The surface covered by the binder, on a Rieske 2Fe-2S domain-containing protein from a Flavobacteriales bacterium, consisted mostly of loops, with a few strand residues alongside. It mixed basic side chains with hydrophobic ones and glycines. The binder was an antibody Fv, with VH and VL each numbered sequentially. All structures and changes in binding described here came from computation, not experiment.

Target sequence: MKFVNKIEWVQVYLALEAAERRIPLNGSEEVRIGARSFCMTRTPDGIFALGPKCPHQGFRLAGGKCEDGMLVCPLHRFAFDVKTGKGHGMHLDTFPVEIREDGVYVGVEKTVWEW

Starting design: VH: QVQLKESGPGLVAPSQSLSITCTVSGFSLTDYLIHWVRQPPGKGLEWLGIIAPLGFERYDSALMSRLSISKDNSKSQVFLKMNSLQSTDTAMYYCASDYYKGGIRIQYWGQGTLVTVSA VL: DVLMTQTPLSLPVSLGDQASISCRSSQILEDEDGDTDLEWYLQKPGQSPKLLIYKVSNRASGVPDRFSGSGSGTDFTLKISGVEAEDLGVYYCFQSFLLPYTFGGGTQLEIK

Computed backbone of the complex, before any changes:
Amino acid sequence: MKFVNKIEWVQVYLALEAAERRIPLNGSEEVRIGARSFCMTRTPDGIFALGPKCPHQGFRLAGGKCEDGMLVCPLHRFAFDVKTGKGHGMHLDTFPVEIREDGVYVGVEKTVWEW
Amino acid sequence: QVQLKESGPGLVAPSQSLSITCTVSGFSLTDYLIHWVRQPPGKGLEWLGIIAPLGFERYDSALMSRLSISKDNSKSQVFLKMNSLQSTDTAMYYCASDYYKGGIRIQYWGQGTLVTVSA
Amino acid sequence: DVLMTQTPLSLPVSLGDQASISCRSSQILEDEDGDTDLEWYLQKPGQSPKLLIYKVSNRASGVPDRFSGSGSGTDFTLKISGVEAEDLGVYYCFQSFLLPYTFGGGTQLEIK
Repeated sequence: MKFVNKIEWVQVYLALEAAERRIPLNGSEEVRIGARSFCMTRTPDGIFALGPKCPHQGFRLAGGKCEDGMLVCPLHRFAFDVKTGKGHGMHLDTFPVEIREDGVYVGVEKTVWEW
Repeated sequence: QVQLKESGPGLVAPSQSLSITCTVSGFSLTDYLIHWVRQPPGKGLEWLGIIAPLGFERYDSALMSRLSISKDNSKSQVFLKMNSLQSTDTAMYYCASDYYKGGIRIQYWGQGTLVTVSA
Repeated sequence: DVLMTQTPLSLPVSLGDQASISCRSSQILEDEDGDTDLEWYLQKPGQSPKLLIYKVSNRASGVPDRFSGSGSGTDFTLKISGVEAEDLGVYYCFQSFLLPYTFGGGTQLEIK
């Protein structure tokens, strides 16, 4: 008997094509599912999910541009790696993204009880 | 001393374009967000859009196809343009500044400029 | 888009009364950290709007302590303890949590 960490997969787009219509190349948008928000980014390397707010002063990141794999905060020039969330000695949460036949999913860690 | 002043055309014919200039002083446009807000006579406030220090802009959903916001940091000017004017665009137009510090605070407002779209 | 609904539309009071203005959002306005980007503005007759409250409950500089904001989730309240003549005008709530930002429809505070 133990508590374990598992990933809950949350659907954020109904299809890859829907994500690509909504997220400009090298752009970003905010998606909210229940009480959780994600800053969804699109780069030539793919679609990535980050926390919604800049660690600096909490300005919401959506609408920021991606330059060389870095999401740039619209308020200031702080930039965060879309894969690691690191930048300027600060850390922005990252979430795994899966492209499935039935949509685009973001993984969120959840603690569950396992027999 | 922070000041904002809107300068607009006053009277405009339907179907024409609106251009309003917001001239600011006492702060740098590289540090402040600028909001545009309008108020039709006798009605409530309507948020139109925002321009951020790095040039990020966002607009009201219903008006976004007709709006653009731009700025010239060196001249301390922000510009609102709206196309295809209708009589329902008659309103007082405000620019307002926001020094973001952990949250939006539209602290300083211009006096507004009335734009009338003649029917 | 987030719809902001204010009640009442008109609030007649006597000087010295407590006034209470309600604002309700169509979506939850707080993030995982509990931060809620909701403001209150007062527009006196013939004037530009003035910021009263930011982040639900923080008074802006120079705003008297008779003004207080509260609420969470979708339900927010502005209270004025001991209404004075200078408090008359139209009060607007404003959500700045999700773009596009939106105002409530306004509440006219007026003397009976």

In the starting model, VH L33, P53, L54, F56 and Y100 gathered around target F59, G63 and the stretch from P74 to R77. VL met the basic residues: its D31 and D33 formed salt bridges with target K53, and its F97 lay against target R32 and R60. Each mutant was built on, and compared with, the best design up to that point, here called the working design.

The first mutant, VH P53I with VL F97Y, was predicted to bind worse. The CDR-H2 proline had rested against target L75, and the CDR-L3 phenylalanine against the two arginines. Replacing a proline can loosen a loop, but the mutant could not be placed reliably on the target, and neither swap could be blamed individually.

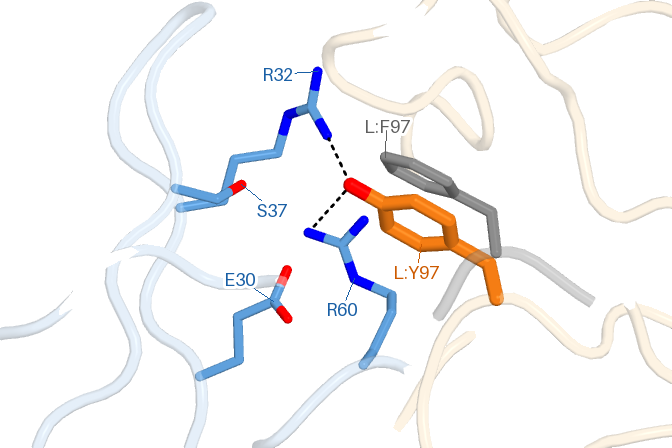
VL F97Y beside target E30, R32, S37 and R60, with the old side chain in gray, the new one in orange and target residues in blue, as in all close-ups. The close-ups each come from a single predicted structure, whose polar contacts are dashed; some don't hold up in repeat predictions, and the text doesn't count them.

VL D33N, in CDR-L1, was predicted to impair binding. Asparagine keeps the size of aspartate but lacks the charge needed for the salt bridge with target K53. Although the new contacts were uncertain, this lone swap suggested that the charge mattered.

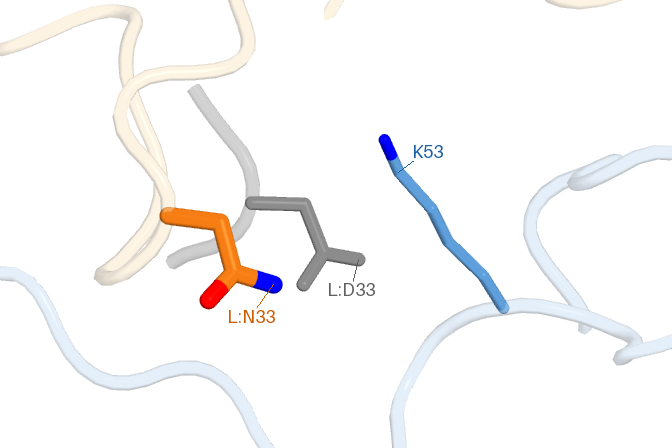
VL D33N near target K53.

VH G102S with VL F97V was expected to be a weaker binder. The CDR-H3 glycine had only grazed target Q57, whereas VL F97 had offered a broad ring to target R32 and R60. Valine may have been too small to replace that ring, or serine may have strained the loop; no dependable model emerged to decide between them.

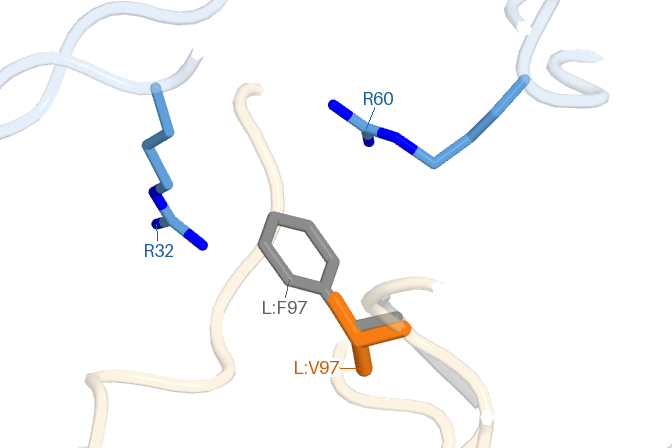
VL F97V near target R32 and R60.

For VH L54A/Y100E, predicted binding was essentially unchanged. VH L54 had touched target H76 and R77; alanine kept the R77 contact and made a backbone-to-backbone hydrogen bond with target L75. VH Y100 had lain against target F59 and L75 and hydrogen-bonded to the G58 backbone, whereas glutamate found no lasting partner. VH I104 now met target F59, so the gains may have offset the losses. The swaps were not kept.

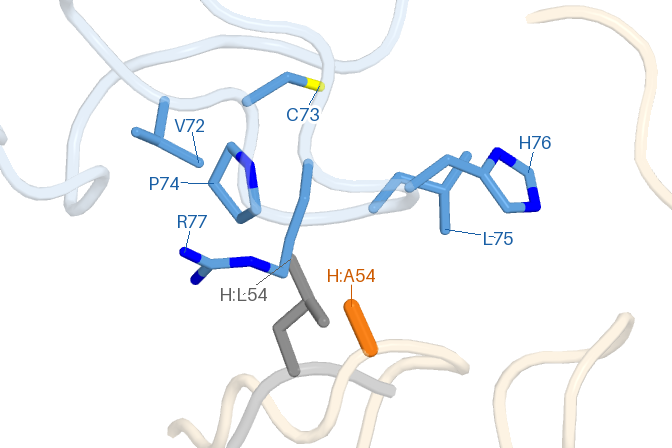
VH L54A beside the target stretch from V72 to R77.

Combining VH F56L with VL D31Q was predicted to impair binding. VH F56 had covered target G63 and P74, and VL D31 had paired with target K53. The mutant's position was unresolved, but a smaller hydrophobic face and a missing negative charge were both plausible costs.

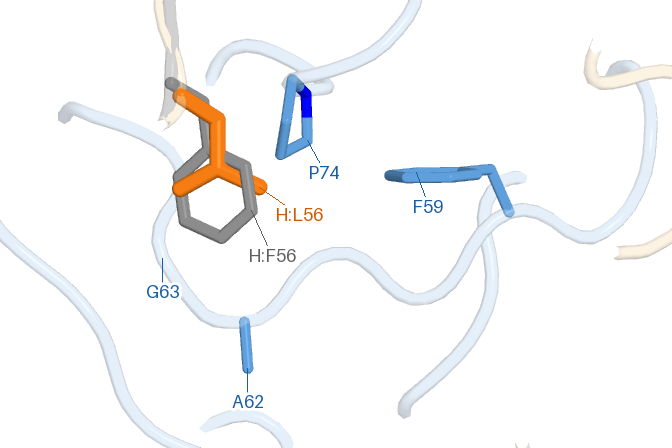
VH F56L, overlaid on the earlier design's pose, near target F59, A62, G63 and P74.

The mutant carrying VH G102F and VL I28T was predicted to bind worse. The original residues had made only glancing contact, with target Q57 and R32 respectively. A bulky ring in place of glycine might have disturbed CDR-H3, but without a trustworthy structure the cause remained open.

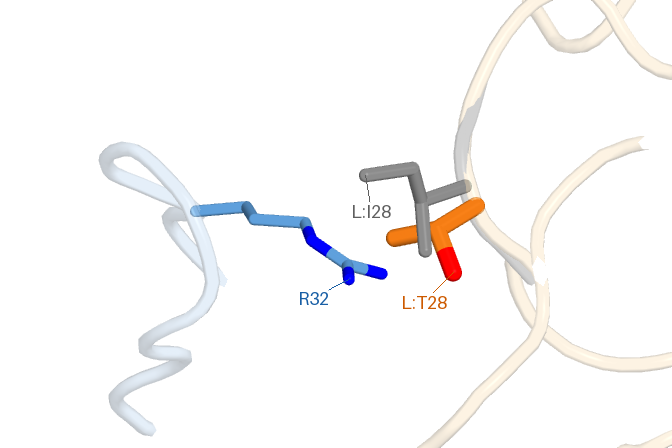
VL I28T, overlaid on the earlier design's pose, near target R32.

With VH A52N/I106L, the Fv was expected to be a weaker binder. VH A52 had just reached target P74, and VH I106 had no consistent contact. Asparagine may have fitted poorly beside the nonpolar proline, though the complex was too uncertain for contacts to explain the result.

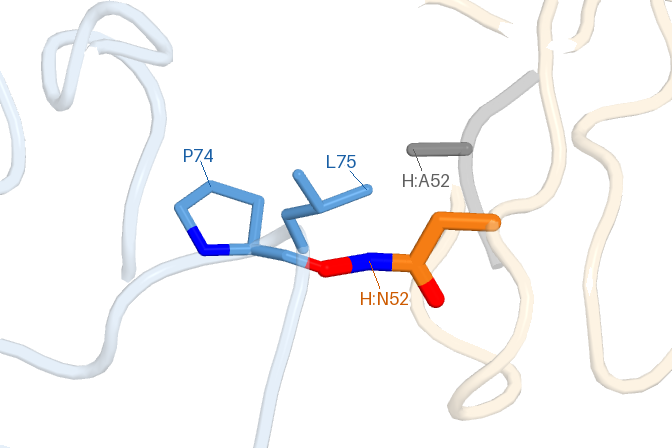
VH A52N near target P74 and L75.

On its own, VH R58H was predicted to impair binding. This CDR-H2 arginine had merely brushed target G63, and the histidine mutant settled into no clear arrangement. So faint an original contact did not account for the loss, but removing the positive charge was evidently not sufficient for a gain.

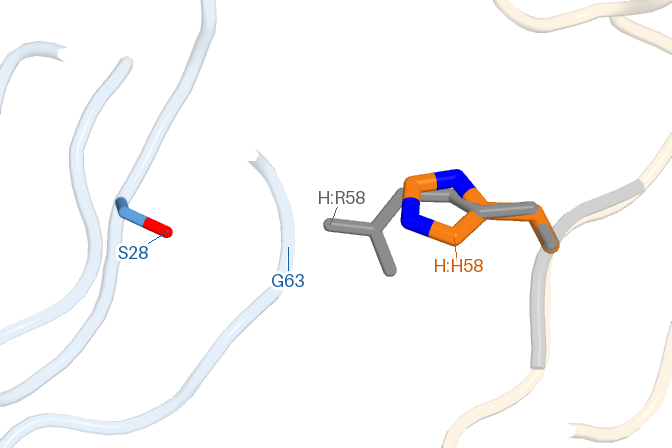
VH R58H, overlaid on the earlier design's pose, near target S28 and G63.

VH R58F with VL F97Y was predicted to improve binding greatly. VH F58 lay against target G63, where the absence of a side chain lets a flat, nonpolar ring approach the backbone. VL Y97 stayed against target R60 and added hydrogen bonds to both R32 and R60, as its hydroxyl allows. Nearby, VL I28 and L98 gained contact with target R32 and E30 respectively, while VH P53 lost target L75. The two swaps could not be credited separately, although the earlier loss with VL F97Y now seemed more likely to reflect its partner, VH P53I. This mutant became the working design.

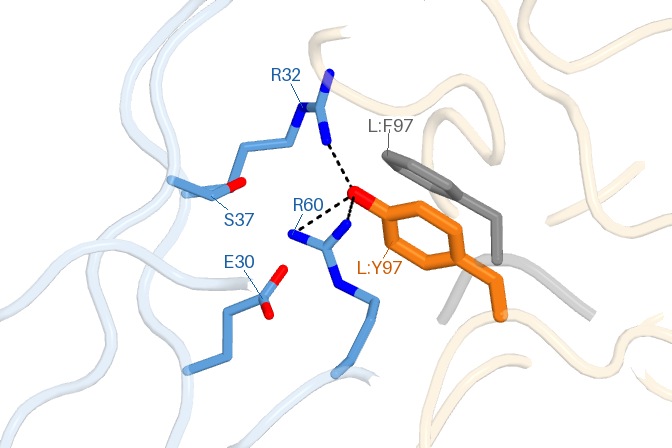
VL F97Y among target E30, R32, S37 and R60.

VL E32Y/Y101I was predicted to bind far worse. In the working design, VL E32 formed a salt bridge with target R60, and VL Y101 lightly touched target F59. Tyrosine could not supply that ion pair, a likely cost, but the mutant had no well-defined placement and the second swap may also have contributed.

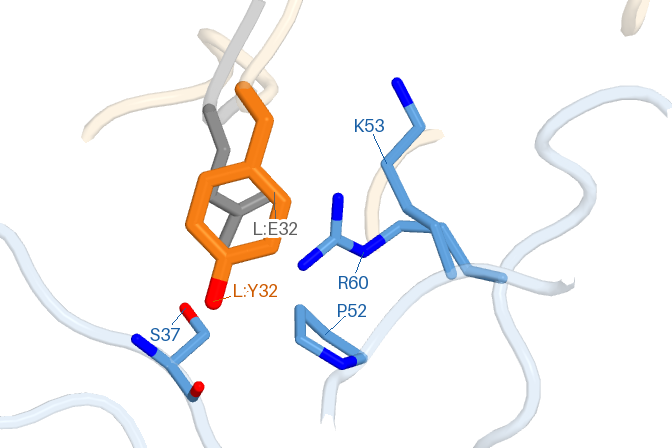
VL E32Y, overlaid on the earlier design's pose, near target S37, P52, K53 and R60.

Pairing VH F58Y with VL Y97Q was predicted to impair binding severely. VH Y58 still covered target G63, but VL Q97 lost the tyrosine's hydrogen bonds and scarcely reached target R60. VL I28 left target R32, VH F56 exchanged target G63 for K65, and VH A52 and P53 gained contact with target P74 and L75. The losses pointed mainly to VL position 97, where a polar group without the ring seemed inadequate.

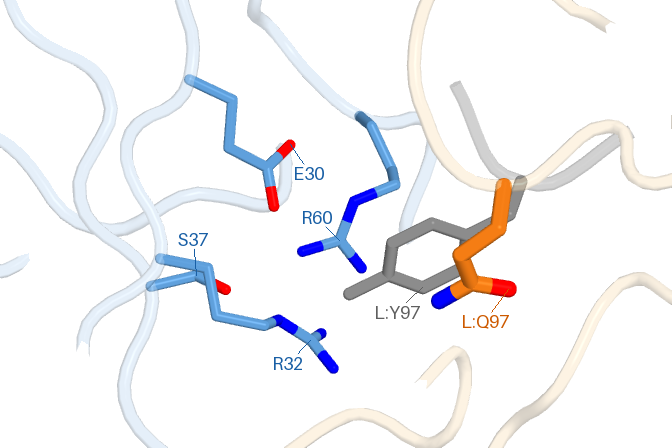
VL Y97Q near target E30, R32, S37 and R60.

The single swap VL I28D was expected to give a stronger binder. Isoleucine had simply leaned against target R32; aspartate kept that contact and added a salt bridge and a backbone hydrogen bond. VH Y100 also gained contact with target Q57 and a hydrogen bond to the G58 backbone. Matching the arginine's charge was the likeliest source of the gain, and the swap was carried forward.

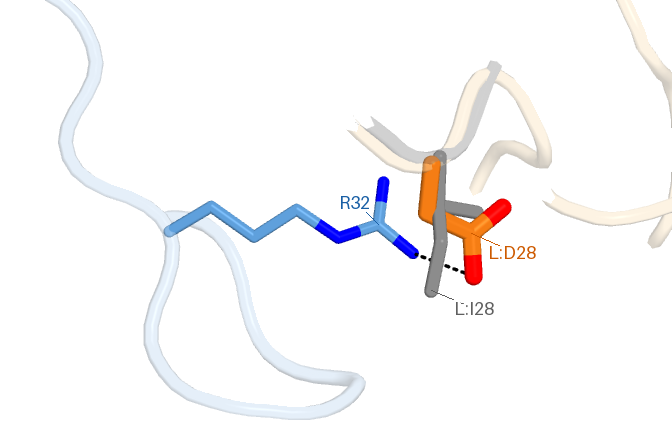
VL I28D beside target R32.

VH L54Y/K101D was predicted to improve binding. Tyrosine met the same target residues as leucine, H76 and R77, and neither lysine nor aspartate at VH position 101 made lasting contact. The contacts therefore did not explain the gain. An aromatic ring may suit histidine and arginine, or a more negative CDR-H3 may suit this basic surface. Both swaps entered the working design.

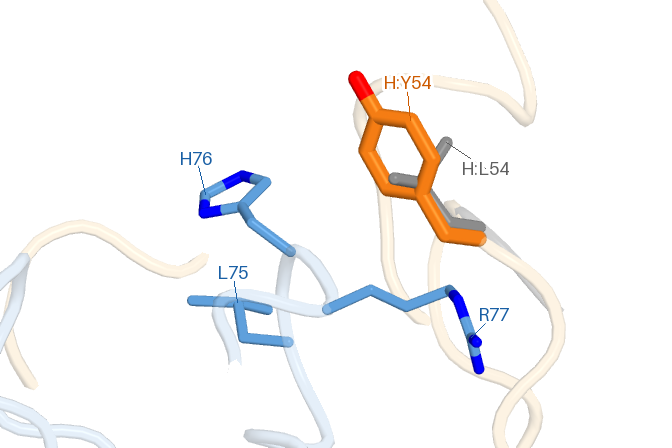
VH L54Y beside target L75, H76 and R77.

The mutant with VH Y54D and VL Y97F was expected to be a much weaker binder. VH D54 still touched target H76 and R77 but formed no salt bridge. VL F97 remained against target R60 without the tyrosine's hydrogen bonds, which by now reached target E30 as well as R32 and R60. VL D28 also lost its salt bridge with target R32. The hydroxyl thus appeared to help hold the arginine in place, although the VH swap may have shared the cost.

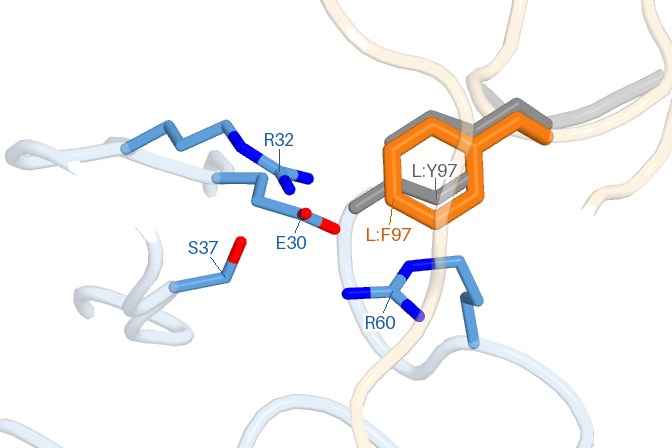
VL Y97F near target E30, R32, S37 and R60.

VH P53Y together with VL Y97M was predicted to bind much worse. VH P53 had regained contact with target L75, and tyrosine extended this to H76. VL M97 touched target R60 but made none of the tyrosine's hydrogen bonds, and VL D28 lost both its packing and its salt bridge with target R32. The same polar network had again come apart, though a penalty for removing the proline could not be excluded.

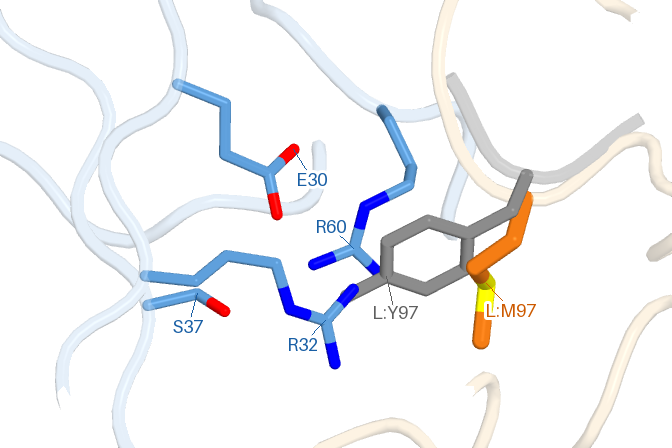
VL Y97M near target E30, R32, S37 and R60.

VH F56A was predicted to impair binding sharply. Phenylalanine had spanned target G63 and P74, whereas alanine reached only P74. VH F58 gained contact with that proline, evidently without making up the difference. As the only swap, this indicated a need for a large side chain here, consistent with the earlier loss in the mutant containing VH F56L.

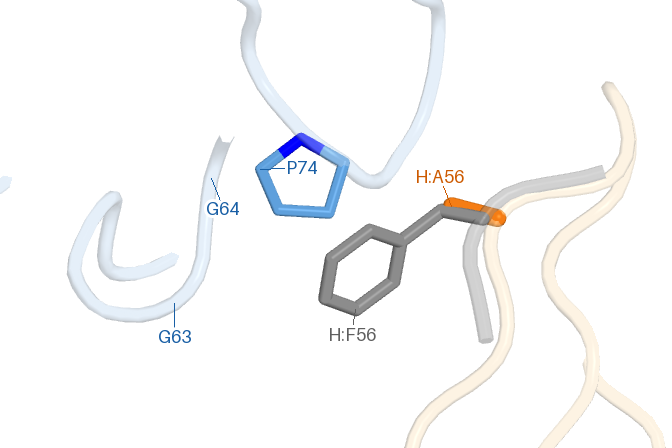
VH F56A near target G63, G64 and P74.

The best design overall carried VH L54Y/R58F/K101D and VL I28D/F97Y. It was predicted to bind far better than the starting design, and its interface was modelled with confidence.

Final design: VH: QVQLKESGPGLVAPSQSLSITCTVSGFSLTDYLIHWVRQPPGKGLEWLGIIAPYGFEFYDSALMSRLSISKDNSKSQVFLKMNSLQSTDTAMYYCASDYYDGGIRIQYWGQGTLVTVSA VL: DVLMTQTPLSLPVSLGDQASISCRSSQDLEDEDGDTDLEWYLQKPGQSPKLLIYKVSNRASGVPDRFSGSGSGTDFTLKISGVEAEDLGVYYCFQSYLLPYTFGGGTQLEIK

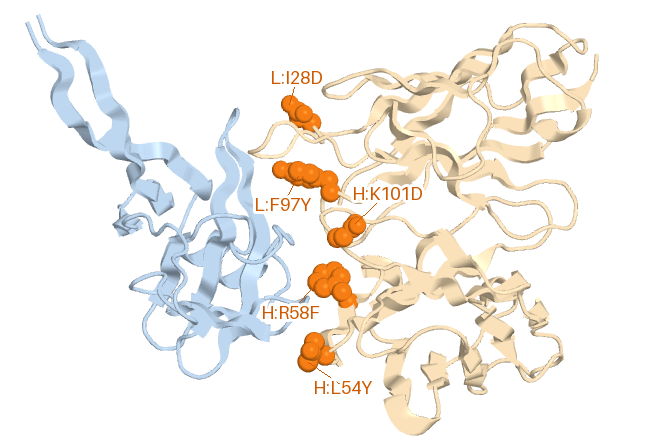
The whole final complex, with the target in pale blue, the binder in pale orange and side chains that differ from the start as orange spheres.

Taken together, the predictions favored acidic VL side chains facing the target's basic residues: D28 for target R32, D31 and D33 for target K53, and E32 for target R60. Single swaps supported this directly at VL positions 28 and 33. At VL position 97 they favored tyrosine, whose ring lay against target R60 while it hydrogen-bonded to target E30, R32 and R60. Every mutant that replaced this tyrosine fared far worse, though each also carried a second swap.

In VH, the predictions favored broad aromatic side chains, with F56 over target G63 and P74, F58 beside it and, less certainly, Y54 against target H76 and R77. VH L33, P53 and Y100 surrounded target L75, although Y100 could be replaced without net loss in one double mutant. The changes to avoid were neutralizing the CDR-L1 acids, removing the ring or hydroxyl of VL Y97, shrinking VH F56 and placing histidine at VH position 58. On evidence from paired swaps only, VH P53 and G102 were also best left alone.